Side-chain substitutions in a minibinder against dCTP deaminase

The target is dCTP deaminase from unclassified Candidatus Altiarchaeales.

Target sequence: MIVSGRELVKFVENLIYEKRQVKGYEIDLTLRDIYEMEGKGSLDFGGSEYMASDRSRIEPVKRSEEGYGWWYLKPKTYLITLNETVKKGFIYFISPHPRLLRAGATHPTLVTMDWNPDYVLPLDVSEMGLNLKENARVSKLFALRIQI

Starting binder sequence: HKKYKNMTPREKNIFEQAEQLFREVRELAKKRDPNLIQLQQFVLISILLLLFIIDPSLGREVRRLIRKLANPFITQEEIDELIEEVKKIIERMQ

Predicted structure:
């Protein structure tokens, strides 16, 4: 069964603006932080030579005394985090918002049992670059109730 | 050629969930809402995987349809065509 937005909202915390984010069958998820990767990672079979790429948070740039800043992104892979917490209850899909795709960026579609602001997504920015504002609705959340 | 009457109780439960998802995706498609296209893709993929669990002989047809569904720029019209193809599979199994 498809889980309605009215049911989904009971499993989601830290919404920026519920009336804009909750739809009939989905919830829009919002951008929290962007990180630039700063070092070469390594990966081996056993994990003893595993090294995550170092990362640093990018400060958003405020154009004026407005409350929200912007990131002016170059063509490369970033790491991002989302504001919302998604509690266990269903099978969840977290996919790129269609507007993100049309603006020239993507992230993987994830199948997951939960989500929180500490989890990261790689964000691939096209050759044209991308401007993202704080709390931009960059992802969509869907849920299915399936019992096997 | 697995048929509903020849399914185990577990397989019947899985098939009924696929039928419910199919009814729901048809209702979504009627809305003609571009923001619901991704949900329709995921629901159709889920239906196909549930049907494959019941009848693995569907494997080639399921793979072909999932490849078409794996289009991030799929249109509502392409979804409508894929809904009709999934309908035919469900009807053969009933």
């Amino acid at each position: 069964m498809i889980v309605s937005g009215r049911e989904l909202v009971k499993f989601v915390e830290n919404l920026i603006y519920e009336k804009r984010q909750v739809k009939g069958y989905e919830i829009d998820l919002t951008l929290r932080d962007i990180y630039e990767m700063e070092g070469k990672g390594s990966l081996d079979f056993g994990g003893s030579e595993y090294m995550a790429s170092d990362r640093s948070r990018i400060e958003p740039v405020k154009r004026s005394e407005e409350g929200y800043g912007w990131w002016y992104l170059k063509p490369k892979t970033y790491l991002i985090t989302l504001n919302e917490t998604v509690k266990k209850g269903f099978i969840y899909f977290i996919s790129p918002h269609p507007r993100l795709l049309r603006a020239g960026a993507t992230h993987p579609t994830l199948v997951t049992m939960d989500w929180n602001p500490d989890y990261v997504l790689p964000l691939d920015v096209s050759e044209m670059g991308l401007n993202l504002k704080e709390n931009a609705r960059v992802s969509k959340l869907f849920a299915l109730r399936i019992q096997i | 050629h697995k048929k509903y009457k020849n399914m185990t109780p577990r397989e019947k439960n899985i098939f009924e969930q696929a039928e419910q998802l199919f009814r729901e995706v048809r209702e979504l498609a009627k809305k003609r809402d571009p923001n619901l296209i991704q949900l329709q893709q995921f629901v159709l993929i889920s239906i196909l995987l549930l049907l494959f669990i019941i009848d693995p002989s569907l494997g080639r047809e399921v793979r072909r349809l999932i490849r078409k569904l794996a289009n991030p720029f799929i249109t509502q019209e392409e979804i409508d065509e894929l809904i009709e193809e999934v309908k035919k599979i469900i009807e053969r199994m009933q």

All the structures and binding changes described here come from computational prediction, and none is an experimental observation.

The first mutant, L50I, is predicted to impair binding relative to the starting design. Leu50, in the binder's second helix, rests against the target's Ile146 and Ile148. Isoleucine in its place only grazes Ile146 and loses Ile148. The two side chains have the same size and similar hydrophobicity, but leucine branches at the gamma carbon and isoleucine at the beta carbon, closer to the backbone. The likely lesson is that this site needs nonpolar bulk held well out from the helix. The starting design remains the current lead.

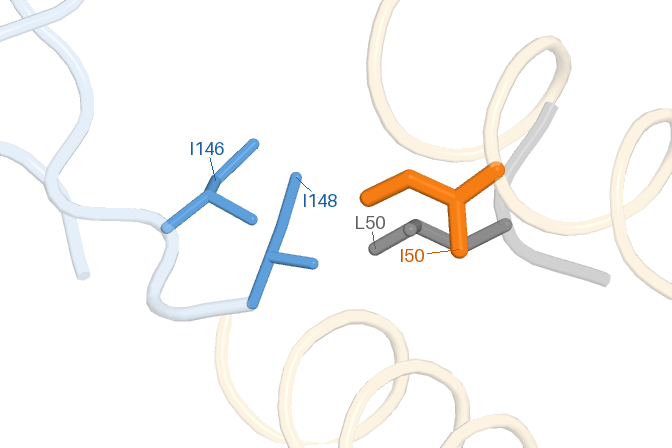
L50I beside the target's Ile146 and Ile148, with the old side chain in gray, the new one in orange and target residues in blue. Throughout, dashed lines are the polar contacts of just the one model drawn; the text goes by what most predictions agree on, which may be fewer bonds.

With L28P, predicted binding is greatly impaired. Leu28, in the binder's first helix, makes hydrophobic contact with the target's Ile2 and Tyr25. The mutant cannot be placed reliably on the target, so there are no new contacts to interpret. Losing leucine's nonpolar surface may be enough to explain the result, and proline brings a further liability because it has no backbone NH to donate to a helical hydrogen bond. Leucine stays.

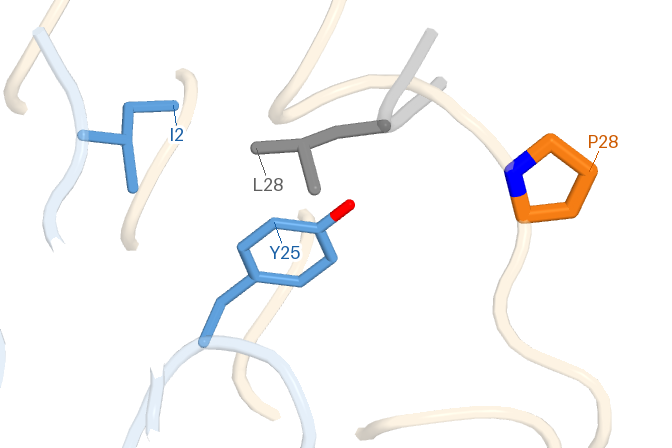
L28P laid onto the earlier design's pose, near the target's Ile2 and Tyr25.

The substitution F42H is predicted to improve binding. Phe42, in the binder's second helix, touches the target's Phe93, Ser95 and Phe142, all in strands, as well as Thr109 in a loop. Histidine gives up Thr109, stays against both phenylalanines and forms a hydrogen bond with Ser95. A flat ring with polar nitrogens plausibly suits a patch where a hydroxyl lies among aromatic side chains.

Contacts also shift elsewhere. The binder's loop residue Phe73 now meets the target's Leu101, while the binder's Gln38 loses its own hydrogen bond to Ser95 and its Lys31 loses most of its contact with the target's Tyr25. Ser95 has in effect changed partners, so the gain may reflect the whole rearrangement. This mutant becomes the current lead.

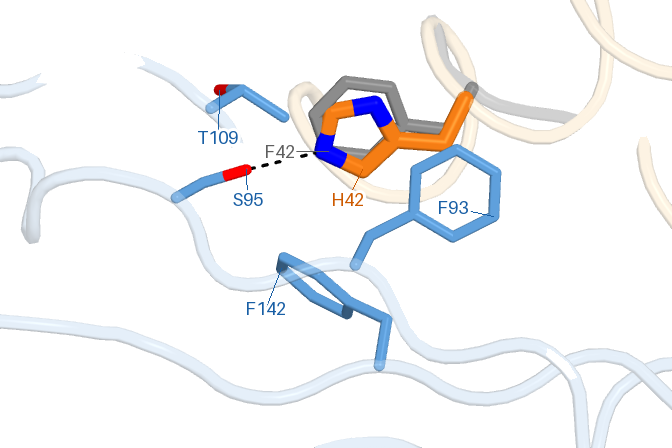
F42H among the target's Phe93, Ser95, Thr109 and Phe142.

Next, R26Q leaves predicted binding about where it was. Position 26 lies in the binder's first helix, and neither arginine nor glutamine there keeps up any contact with the target. Removing a positive charge away from the interface seems to matter little when the replacement is also polar and comfortable in a helix. The substitution is not carried forward.

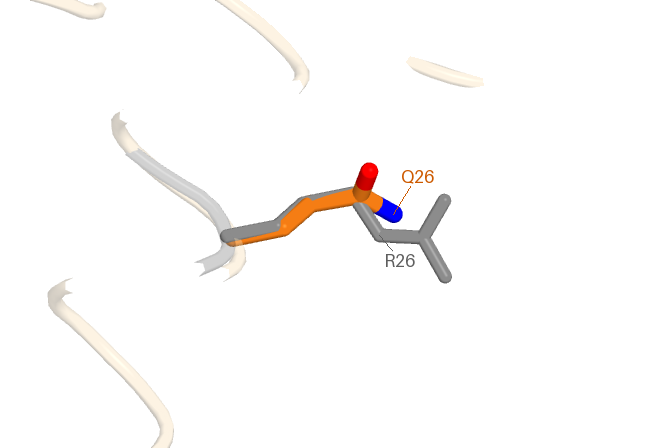
R26Q, with no target residue near enough to be drawn.

Binding is predicted to improve with I45F. Ile45, in the binder's second helix, has no persistent partner on the target, whereas phenylalanine reaches the target's Phe93. Position 45 lies about one helical turn from the binder's His42, which touches the same residue. The longer aromatic side chain probably extends that patch, covering nonpolar surface that isoleucine could not reach. The current lead now carries F42H and I45F.

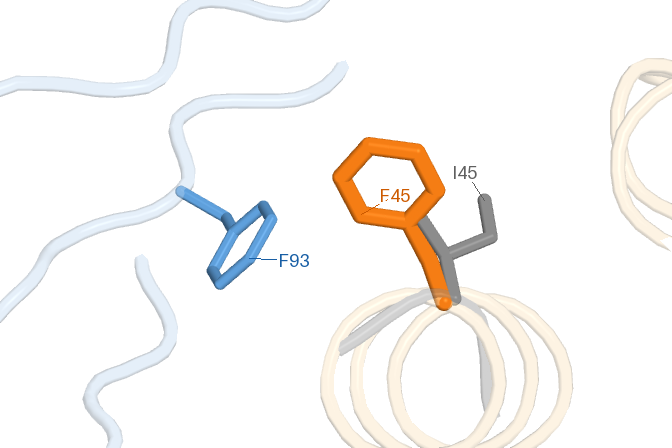
I45F next to the target's Phe93.

The L50V mutant is predicted to impair binding. The binder's Leu50 lies against the target's Ile146 and Ile148, and valine maintains contact with neither. Valine is beta-branched like isoleucine and one carbon smaller. Both results at this position fit the idea that leucine's shape lets it reach the target, and that hydrophobicity alone is not enough. Leu50 is retained.

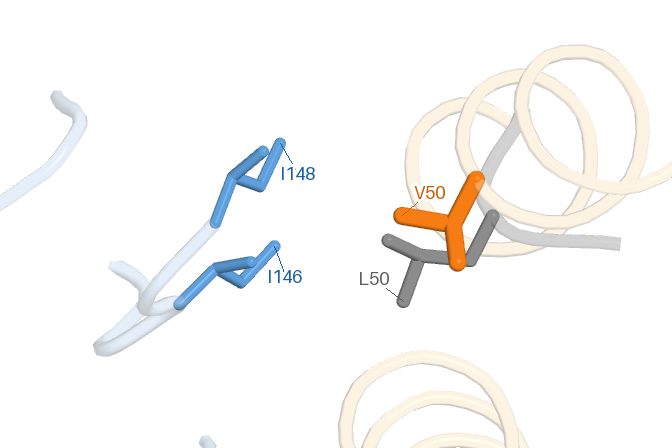
L50V with the target's Ile146 and Ile148.

For K31T, the prediction is essentially no change in binding. In the current lead, Lys31 of the binder's first helix only brushes the target's Tyr25, and the shorter threonine makes no lasting contact at all. So marginal an interaction was presumably contributing little. The current lead keeps its lysine.

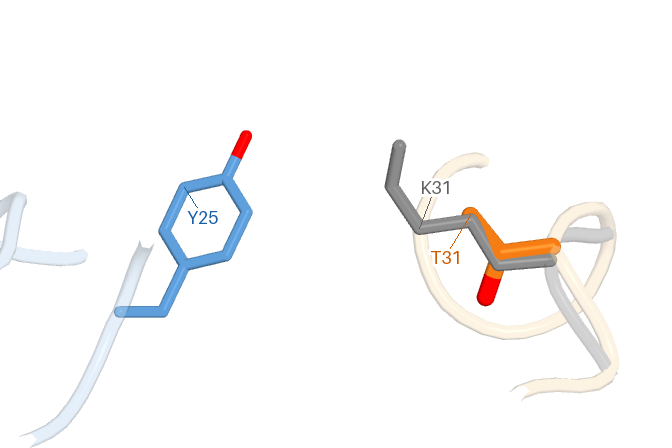
K31T near the target's Tyr25.

E24W is predicted to impair binding severely. Glu24, in the binder's first helix, lies against the target's Met1 and Ile2 and makes a hydrogen bond to the backbone of Ile2. With tryptophan there, the model finds no convincing arrangement of the complex. A carboxylate is a good acceptor for a backbone NH, a role the indole ring cannot fill, and the ring's bulk may also be hard to accommodate. The substitution is dropped.

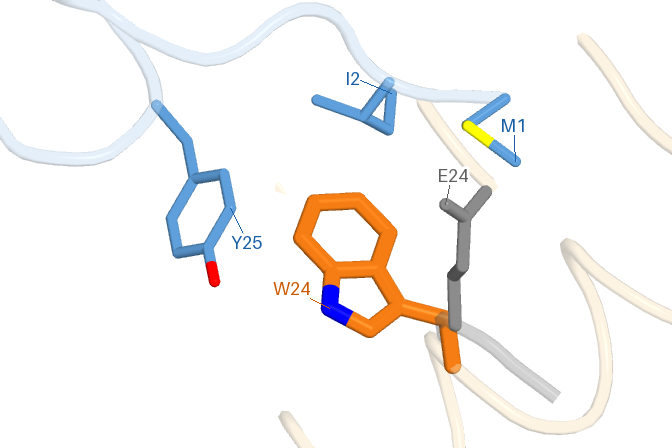
E24W with the target's Met1, Ile2 and Tyr25.

The next mutant, A70E, is predicted to improve binding. Position 70 is in the binder's third helix, and neither alanine nor glutamate is in regular contact with the target. The only accompanying change is that the binder's Leu36 no longer touches the target's Tyr25. These contacts do not explain the gain. An indirect effect on the binder's conformation or overall charge is conceivable, but that is speculation. A70E joins F42H and I45F in the current lead.

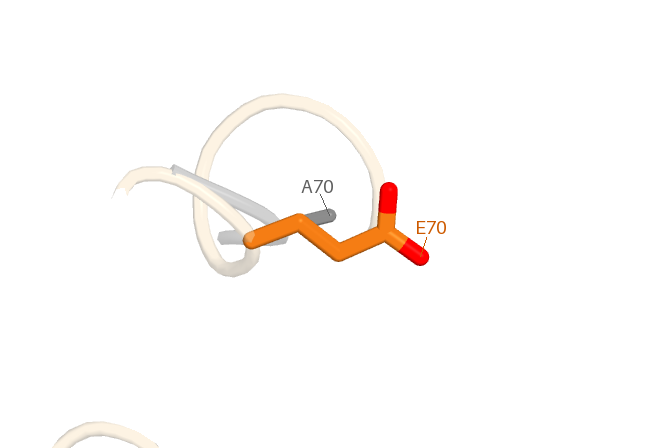
A70E, which has no target residue close enough to show.

A large loss of binding is predicted for E24Y. Tyrosine still touches the target's Met1 and Ile2, as the binder's Glu24 does, but the hydrogen bond to the Ile2 backbone is gone. Along the same binder helix, Gln17 picks up a contact with the target's Met1 and Leu28 loses its contact with Ile2. Touching the same residues is evidently no guarantee of an equivalent interaction. As with tryptophan, the probable cost is a missing hydrogen bond combined with a ring that disturbs the local fit. Glutamate is kept.

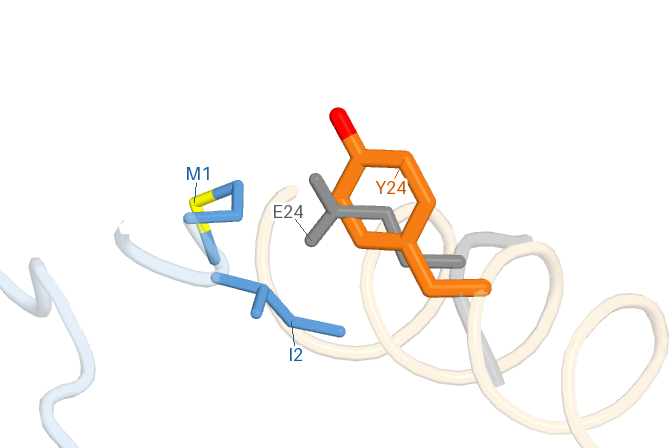
E24Y against the target's Met1 and Ile2.

L28D is predicted to impair binding sharply. The binder's Leu28 sits against the target's Ile2 and Tyr25, whereas the aspartate mutant has no dependable bound structure. Aspartate is branched much like leucine, but it is charged, and burying it against hydrophobic side chains would mean stripping away water with little compensation. Like proline, it probably fails to supply the nonpolar contact this site needs. The current lead is unchanged.

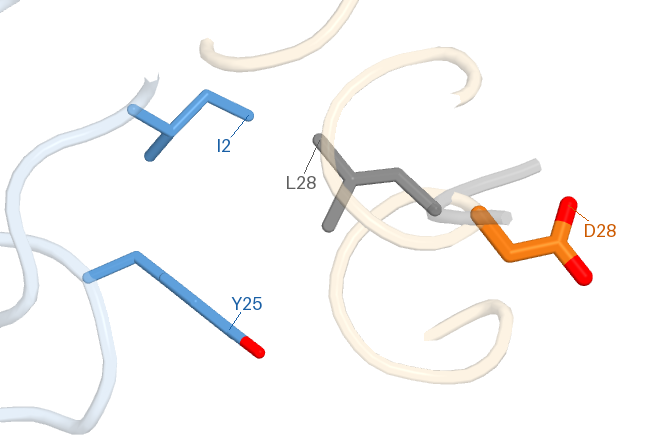
L28D superimposed on the earlier design's pose, with the target's Ile2 and Tyr25.

Predicted binding also falls steeply with L28A. Again the model cannot settle on a complex, so the contacts of the binder's Leu28 with the target's Ile2 and Tyr25 have no counterpart to examine. Alanine is an informative replacement because it is uncharged and favors helices. Backbone disruption and buried charge therefore cannot account for every result at this position. The simplest shared explanation is the loss of a sizeable hydrophobic side chain, and leucine remains in place.

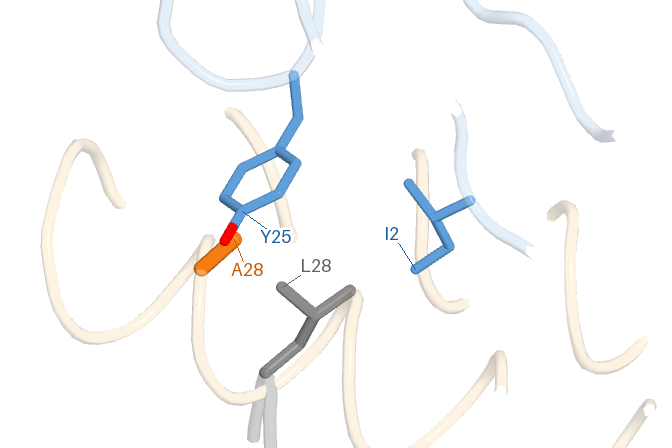
L28A overlaid on the earlier design's pose, beside the target's Ile2 and Tyr25.

The Q17L mutant is predicted to impair binding heavily. Gln17, in the binder's first helix, leans on the target's Gln147 and forms a hydrogen bond with its backbone. No trustworthy placement emerges for the mutant. Leucine is of similar size but lacks the amide, which suggests that the hydrogen bond helps fix the helix against this loop of the target. A more hydrophobic residue can be a poor trade when its partner is a polar backbone group. Gln17 stays.

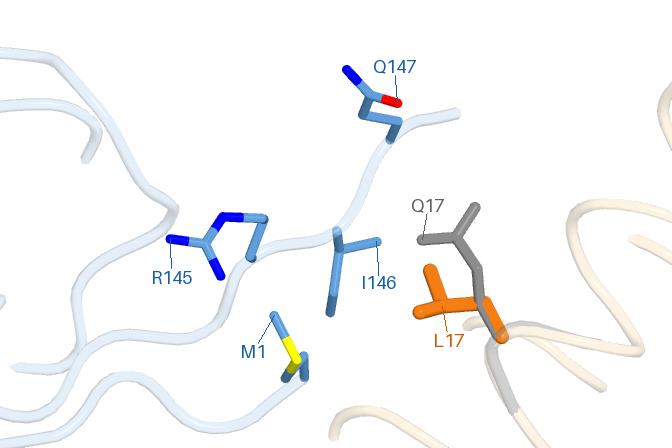
Q17L placed on the earlier design's pose, with the target's Met1, Arg145, Ile146 and Gln147.

E24A is predicted to impair binding, though less drastically than the aromatic substitutions at this binder position. Alanine still touches the target's Ile2 but loses both the Met1 contact and glutamate's hydrogen bond to the Ile2 backbone. Since alanine can hardly cause crowding, the result suggests that glutamate makes a contribution of its own, and that the large rings add a further penalty. The substitution is set aside.

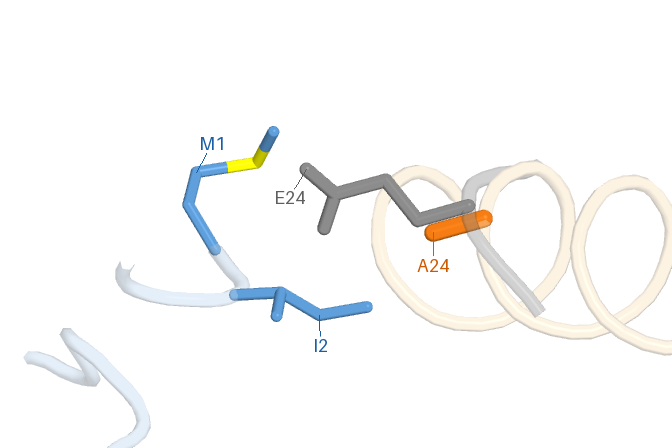
E24A alongside the target's Met1 and Ile2.

With L21R, the model predicts a major impairment of binding. Leu21, in the binder's first helix, contacts the target's Met1 and Ile146, bridging residues from opposite ends of the target sequence. The arginine mutant yields no credible docked structure. A long, positively charged side chain is likely to fit badly between these nonpolar partners, and the target's nearby Arg145 could add repulsion. The current lead keeps Leu21.

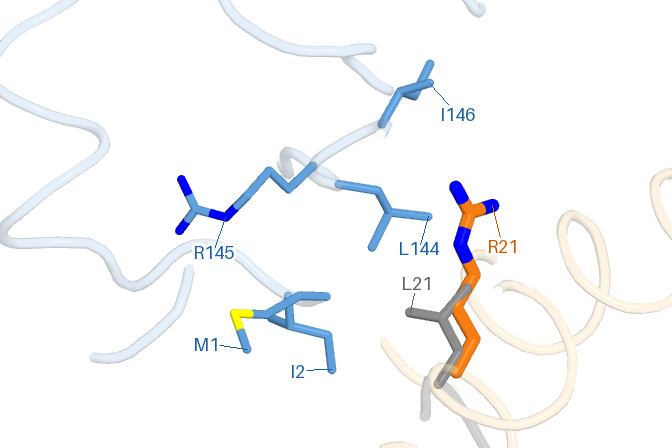
L21R with the target's Met1, Ile2, Leu144, Arg145 and Ile146.

E24N is predicted to impair binding. Like alanine, asparagine at this binder position retains contact with the target's Ile2 while losing Met1 and the backbone hydrogen bond. Asparagine can form hydrogen bonds, but it is one methylene shorter than glutamate and uncharged, so polarity alone appears insufficient. Every replacement tried here is consistent with a need for glutamate's reach and its carboxylate, although these mutants do not separate the two. Glu24 is retained.

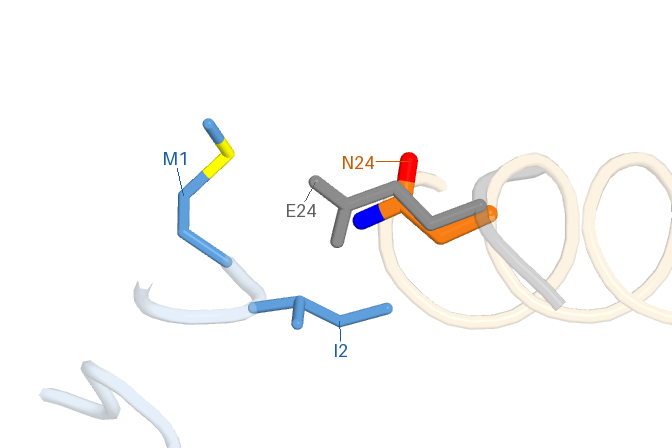
E24N near the target's Met1 and Ile2.

The best design overall carries F42H, I45F and A70E. It is predicted to bind far better than the starting design, and its interface is modelled with confidence.

Final binder sequence: HKKYKNMTPREKNIFEQAEQLFREVRELAKKRDPNLIQLQQHVLFSILLLLFIIDPSLGREVRRLIRKLENPFITQEEIDELIEEVKKIIERMQ

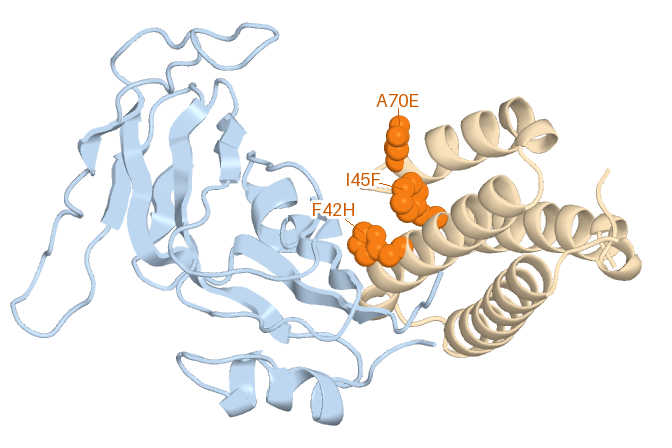
The whole final complex, with the target in pale blue, the binder in pale orange and the side chains that differ from the start as orange spheres.

For this target, the predictions favor a binder that combines well-fitted hydrophobic side chains with specific hydrogen bonds. On the binder's first helix, they favor leucine at 21 against the target's Met1 and Ile146, and leucine at 28 against its Ile2 and Tyr25. The same helix should offer polar side chains long enough to reach the target's backbone, with Gln17 bonding to Gln147 and Glu24 to Ile2.

On the binder's second helix, the predictions favor histidine at 42, which can lie against the target's Phe93 and Phe142 while bonding to Ser95, an aromatic ring at 45 to reach Phe93, and leucine at 50 to reach Ile146 and Ile148. The binder's Arg10, Gln38, Leu39, Val43 and Phe73 also contact the target, but their requirements are untested. Glutamate is favored over alanine at binder position 70 for reasons the contacts leave open, and positions 26 and 31 tolerate the polar replacements tried.

The changes to avoid in the binder, according to the predictions, are a charge at 21 or 28, proline or a very small side chain at 28, the beta-branched isoleucine and valine at 50, a nonpolar replacement for the amide at 17, and either a bulky ring or a shorter side chain at 24.